# Nanobody variants against the toxin RelE

A glutamate projects from a helix of RelE, the toxin of a bacterial addiction module, placing a negative charge among nonpolar side chains. That helix and the target's N-terminal strand formed the site for this nanobody.

Target sequence: MSYQVEIAPAAVRQIKKLTPDIQQQVVQRLEELALEPRPDGVVKLSGSNSLYRVRLGAYRIIYQIQDNLLLVTVVKVGHRRDVYR

Starting nanobody: EVQLVESGGGLVQPGGSLRLSCAASGFTLDSSDTIHWVRRAPGKGEELVARIYLSNGYTYYADSVKGRFTISADISKNTAYLQMNSLRVEDTAVYYCARTVLTDDIGGGLLITFHWGQGTLVTVSS

Predicted structure:
Amino acid sequence: MSYQVEIAPAAVRQIKKLTPDIQQQVVQRLEELALEPRPDGVVKLSGSNSLYRVRLGAYRIIYQIQDNLLLVTVVKVGHRRDVYR
Amino acid sequence: EVQLVESGGGLVQPGGSLRLSCAASGFTLDSSDTIHWVRRAPGKGEELVARIYLSNGYTYYADSVKGRFTISADISKNTAYLQMNSLRVEDTAVYYCARTVLTDDIGGGLLITFHWGQGTLVTVSS
């Protein structure tokens, strides 16, 4: 059973600023999250309503998990230096 | 009707081989597709076994099957394959073929979903 992955409009815009190669890698990572939303190396962000972070090289993907809806919502994608701005 | 249909499963002894097929019908596989093989063993969750990106031919394999399994696709036959060699008892599972679908959202978002086949049973037993 897989999760549906929704990429929020702001995250889509952030992904489109990346090089085409990194964009493809981001999509590949998101396909993996659809199958396992809590992979090895995931970080649950403290104080969050089900927010999680995974790494993709120097980049970070921040997303929400709603297990009751089988839904992952990607809220931010960016370089580790910039992803919290 | 859009379908993925797996075939080629069965009973095989340890050390044996099987070739699974995943035939697409109702749509044509093309270079934008990503095909996955996922298995579910008794008492275990889903495990990604292999993936192929038809855009560039890149593959991924789970560590548990690396060196023994090979994923491939033949677009002219509208079919993906999983060649399974040196089978072990722990490879016993229902094997599912899946295709990633990306859909634009009106609000500028994107949705990633999977189209799943119905699965084919592989039993490895002496």

All structures were modelled, and each gain, loss or tie in binding was computed rather than measured. Each variant was built on and compared with the template, the best design up to that point. Numbering is sequential along each chain, and residues belong to the nanobody unless assigned to the target.

## CDR3 along the target strand

The first variant, with glycine in place of Leu102 and tyrosine in place of Leu111, was a far poorer predicted binder. Within CDR3, Leu111 had rested on target Gln4 and Glu6, while Leu102 had no consistent partner. The variant could not be placed reliably on the target, so its contacts offered no explanation.

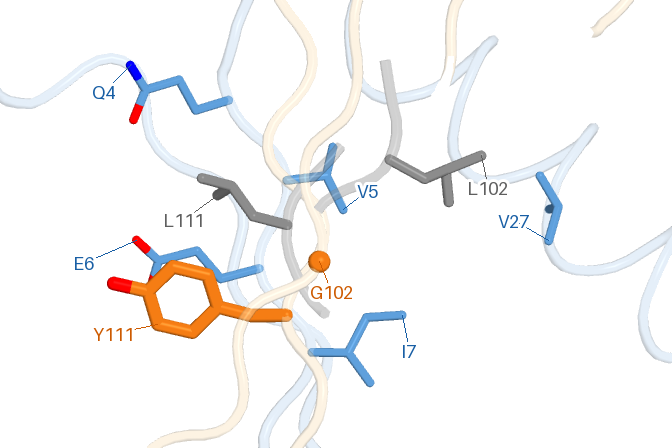
Glycine in place of Leu102 and tyrosine in place of Leu111, old side chains gray and new ones orange, with target Gln4 to Ile7 and Val27 in blue. Only one of the repeated predictions is pictured each time, with dashes for its possible hydrogen bonds; the text counts only contacts that most of the models share.

Leucine in place of Asp105 made a far better predicted binder and became the template. The aspartate had sat close to target Glu6, acid beside acid, whereas leucine packed against that residue. Relief of charge repulsion probably explained the gain, which came despite three other nanobody residues losing some packing.

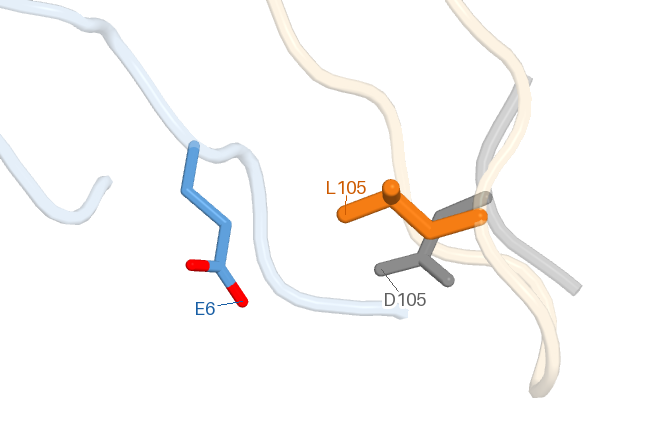
Leucine in place of Asp105, beside target Glu6.

With histidine in place of Leu111 and leucine in place of Phe114, predicted binding was much poorer. Position 111 exchanged its contact with target Glu6 for packing and a hydrogen bond at target Gln4. The smaller Leu114 still touched target Leu35 but no longer reached target Glu31, the helix glutamate. Either loss could have mattered.

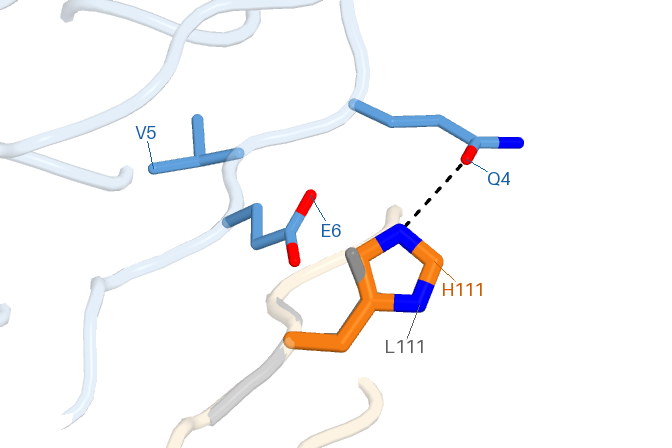
Histidine in place of Leu111, with target Gln4, Val5 and Glu6.

## Between the helix glutamate and the strand

A far poorer predicted binder resulted from leucine in place of both Thr100 and Phe114. In CDR3, Thr100 had hydrogen-bonded to target Glu31; leucine, lacking a hydroxyl, could only lie against it. Position 114 again lost that glutamate, and a new hydrogen bond to it from His36 in CDR1 apparently did not compensate.

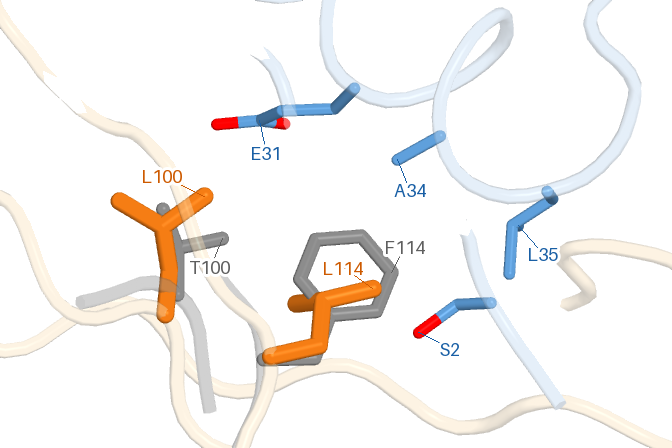
Leucine in place of Thr100 and Phe114, with target Ser2, Glu31, Ala34 and Leu35.

Aspartate in place of Thr100, together with arginine in place of Leu110, gave a much poorer predicted binder. Asp100 faced target Glu31 with a like charge instead of a hydrogen bond. Arg110 kept the backbone bond and packing with target Ile7 and added target Val12, leaving repulsion as the more visible suspect.

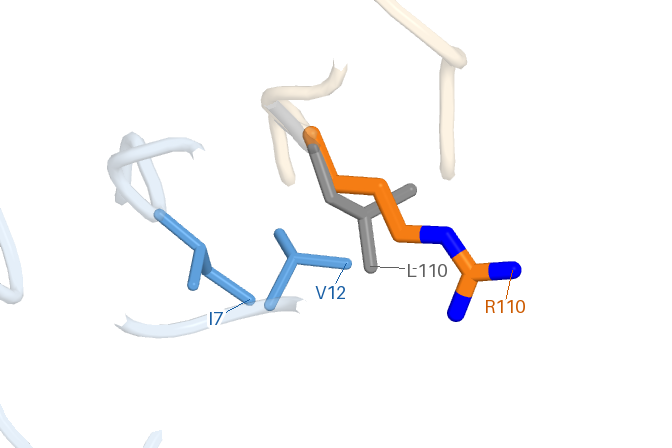
Arginine in place of Leu110, near target Ile7 and Val12.

The variant with arginine in place of Thr100 and tryptophan in place of Leu111 was a far poorer predicted binder. Arg100 formed a salt bridge with target Glu31, and Trp111 spread over target Gln4, Glu6 and Leu71. However, Thr113 left target Gln4 and Phe114 left target Leu35, suggesting that the added bulk displaced neighbouring parts of the loop.

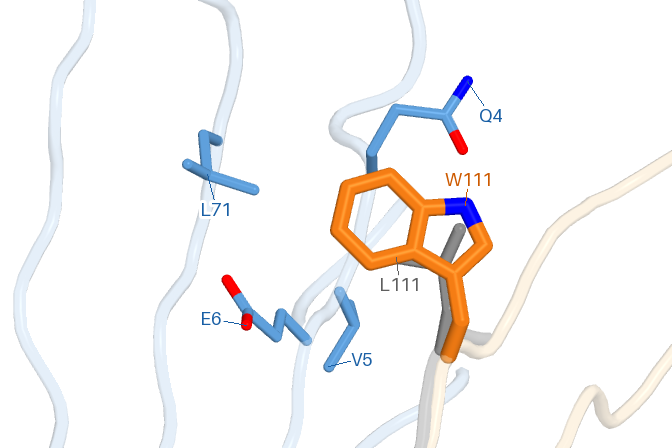
Tryptophan in place of Leu111, with target Gln4, Val5, Glu6 and Leu71.

On its own, aspartate in place of Thr100 produced a much poorer predicted binder. The hydrogen bond to target Glu31 again gave way to adjacent negative charges, and Phe114 shifted from target Leu35 to target Ala34. This mutation alone was enough for a large loss, probably because a carboxylate repels the group that threonine's hydroxyl had engaged.

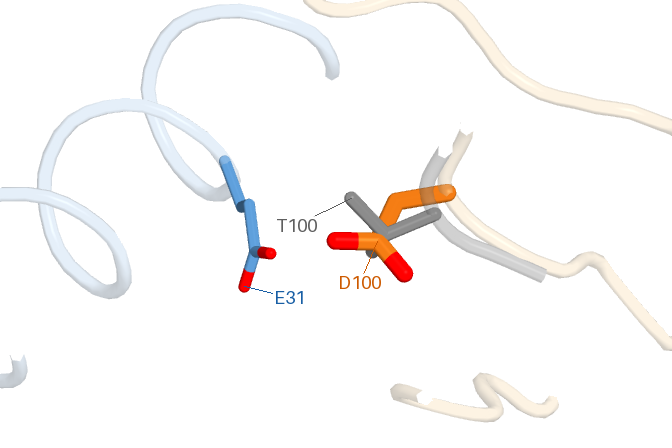
Aspartate in place of Thr100, beside target Glu31.

## The paired strand and CDR2

Methionine in place of Gly108, combined with tryptophan in place of Leu111, made a far poorer predicted binder. Gly108 had only grazed target Pro9 and Val12, and Leu111 had covered target Glu6. No dependable complex emerged, so crowding or lost glycine flexibility remained conjecture.

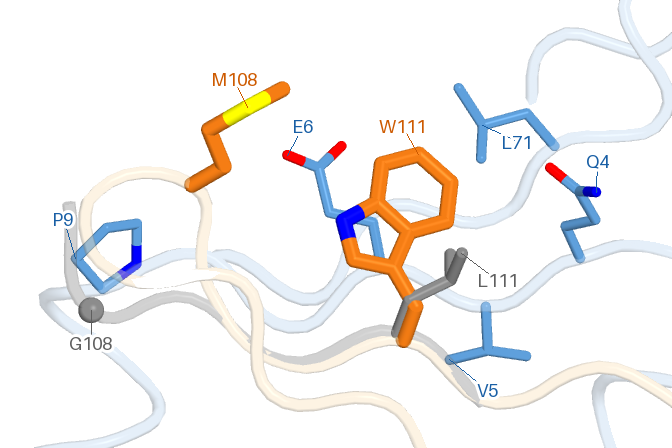
Methionine in place of Gly108 and tryptophan in place of Leu111, with target Gln4, Glu6, Pro9 and Leu71.

Predicted binding was poorer with glutamine in place of Arg51 and valine in place of Ile112. In CDR2, position 51 traded a salt bridge with target Glu32 for hydrogen bonds to target Gln28 and Glu31. The shorter Val112 kept the backbone bond to target Val5 but lost target Leu30, while framework Trp116 released target Ser2. The two mutations' effects could not be separated.

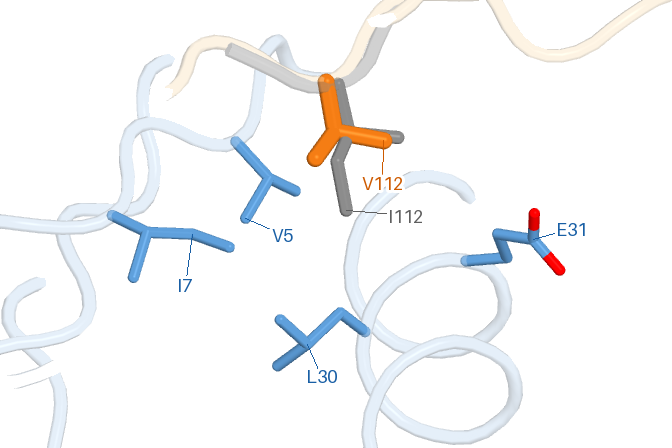
Valine in place of Ile112, with target Val5, Ile7, Leu30 and Glu31.

Methionine in place of Ile112 yielded a comparable predicted binder, and the template stayed. The backbone bond survived, and the longer side chain touched target Val5 and Glu31 as well as target Leu30. Trp116 lost its hold on target Ser2, possibly offsetting the extra packing.

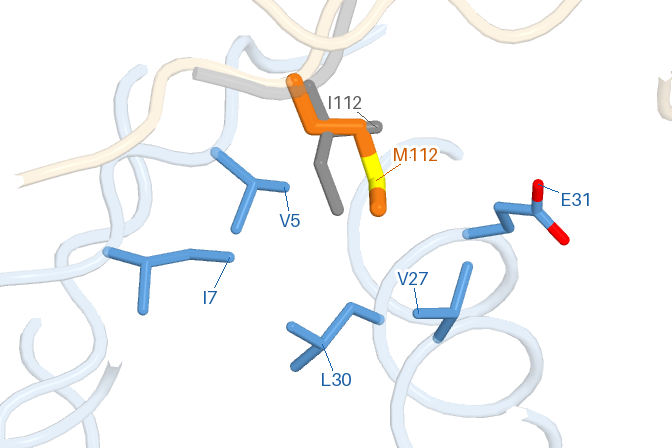
Methionine in place of Ile112, with target Val5, Leu30 and Glu31.

Leucine in place of Tyr53 and histidine in place of Gly109 left predicted binding about level, and neither was kept. Tyr53's hydrogen bond and packing at target Gln28 gave way to leucine resting on target Gln24. Where glycine had made only glancing contact, His109 hydrogen-bonded to target Glu6 and lay against target Pro9. These gains may have been cancelled as Leu105 left target Glu6 and Arg51 lost its salt bridge to target Glu32.

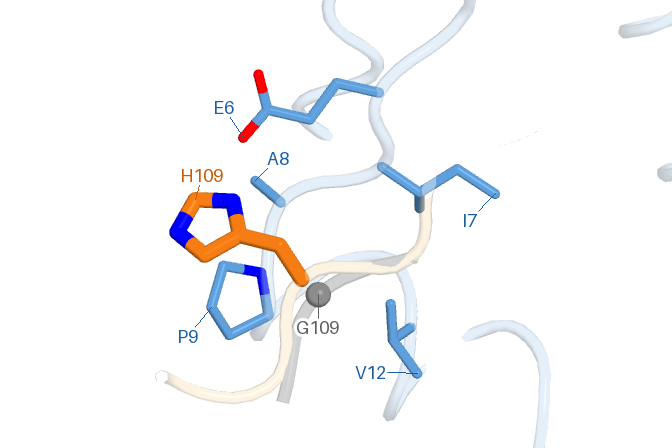
Histidine in place of Gly109, with target Glu6 to Pro9 and Val12.

Aspartate in place of Leu110 gave a poorer predicted binder. The backbone bond and packing with target Ile7 persisted, and contact with target Val12 was added. Lost contacts were therefore no explanation; the likelier cost was holding a charge against two nonpolar side chains.

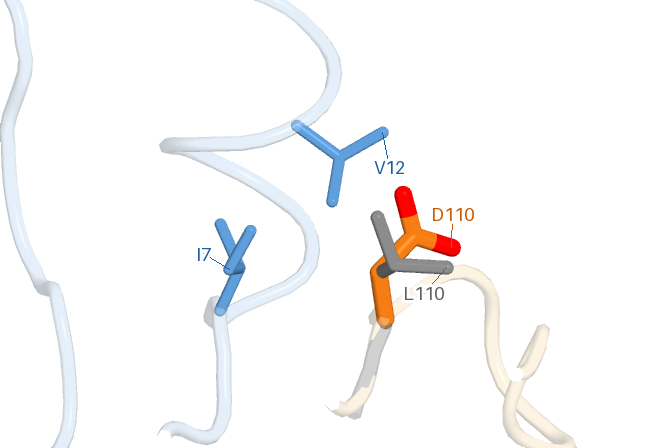
Aspartate in place of Leu110, near target Ile7 and Val12.

With methionine in place of Gly108 and asparagine in place of Thr113, the nanobody was a much poorer predicted binder. Met108 merely brushed the target, while Asn113 kept the packing on target Gln4 and added a hydrogen bond. Trp116 lost its bond to target Ser2, but the contacts did not account for so large a drop.

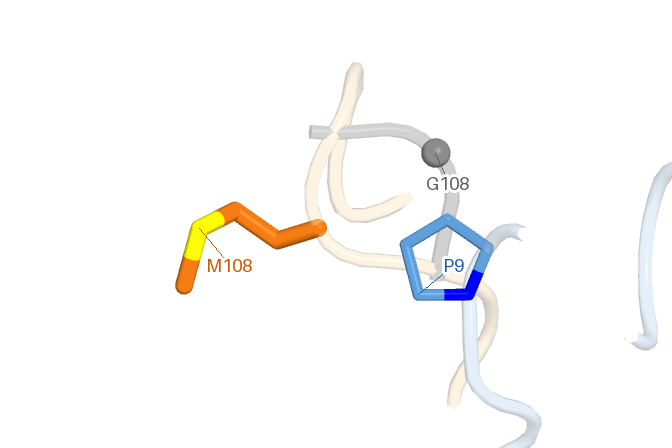
Methionine in place of Gly108 near target Pro9, with the old binder overlaid on the new pose.

## The helix face and the surrounding loops

Arginine in place of Thr34, with phenylalanine in place of Leu102, made a better predicted binder and the new template. In CDR1, Thr34 had scarcely reached target Glu31; arginine formed a salt bridge with it and lay across target Val27. Phe102 also met that valine, where leucine had lacked a steady contact. Both charge pairing and nonpolar burial plausibly helped, though neither mutation was tested alone.

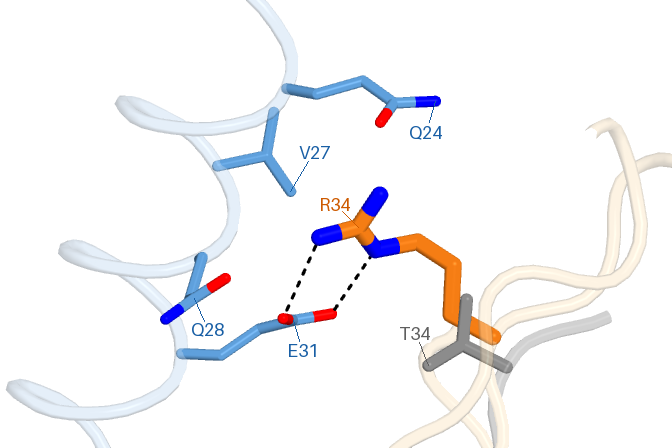
Arginine in place of Thr34, with target Gln24, Val27, Gln28 and Glu31.

Tryptophan in place of Arg34 and histidine in place of Leu105 produced a far poorer predicted binder. Trp34 rested on target Gln24, giving up the salt bridge and target Val27. His105 hydrogen-bonded to target Glu6 instead of packing on it. The new contacts were apparently inadequate substitutes.

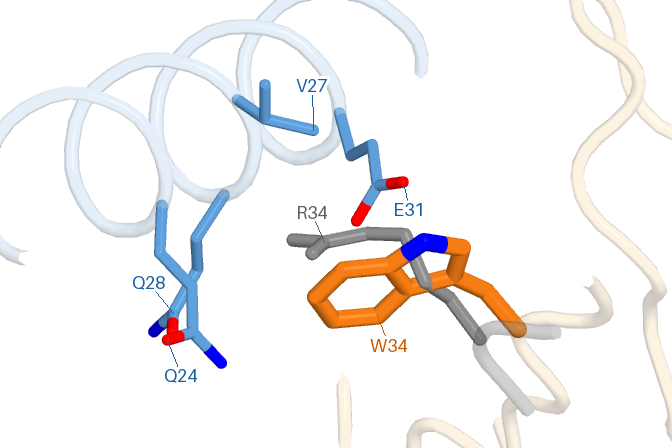
Tryptophan in place of Arg34, with target Gln24, Val27, Gln28 and Glu31.

Aspartate in place of Tyr58, along with leucine in place of Ile112, gave a better predicted binder, and both were kept. In CDR2, Tyr58 had skimmed target Gln24, whereas Asp58 had no lasting contact. Leu112 retained the backbone bond to target Val5 but packed on target Glu31 rather than target Ile7 and Leu30. Arg34 gained a hydrogen bond to target Gln24, and Arg51 exchanged a salt bridge with target Glu31 for a hydrogen bond to target Gln28. The benefit may have come from this wider adjustment.

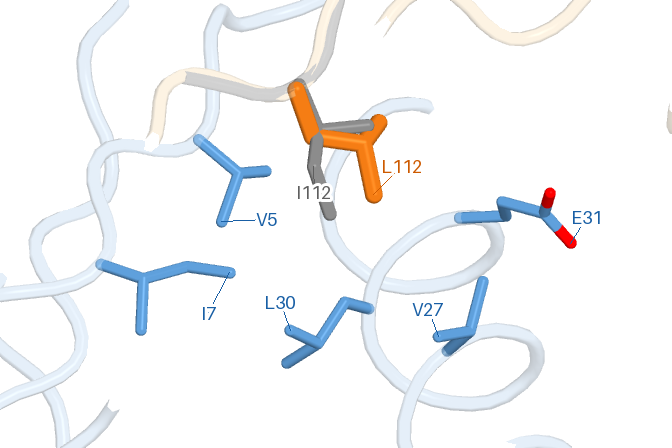
Leucine in place of Ile112, with target Val5, Ile7, Leu30 and Glu31.

## The whole interface

That variant was the best overall and a far better predicted binder than the start, having acquired Arg34, Asp58, Phe102, Leu105 and Leu112.

Final nanobody: EVQLVESGGGLVQPGGSLRLSCAASGFTLDSSDRIHWVRRAPGKGEELVARIYLSNGDTYYADSVKGRFTISADISKNTAYLQMNSLRVEDTAVYYCARTVFTDLIGGGLLLTFHWGQGTLVTVSS

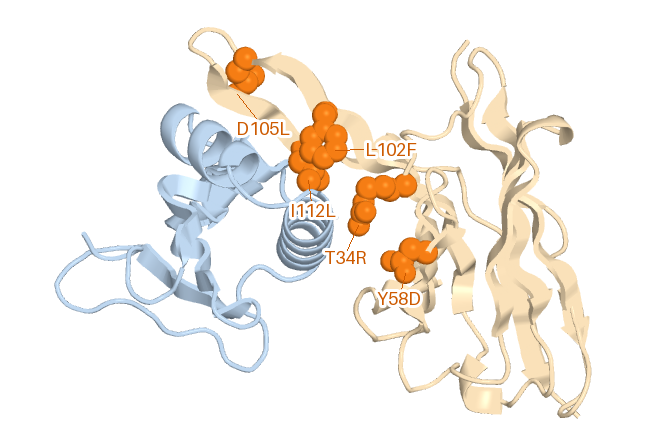
The final complex, target pale blue and nanobody pale orange, with side chains that differ from the start as orange spheres.

Along the strand, the predictions favored backbone pairing of positions 110 and 112 with target Ile7 and Val5, supported by leucines at 105, 110 and 111. Position 112 accepted isoleucine, methionine or leucine. On the helix, they favored surrounding target Glu31 with a positive charge at 34 and hydrogen-bond donors at His36 and Thr100. Aromatic rings covered the nonpolar surface nearby, with Phe102 on target Val27, and Phe114 and Trp116 on target Leu35.

The clearest thing to avoid was an acid at 100, 105 or 110, beside a target glutamate or nonpolar patch. Every variant replacing Gly108, Leu111 or Phe114 was also a far poorer predicted binder, although each carried a second mutation. Overall, the predictions favored compatible charge and close fit over added bulk.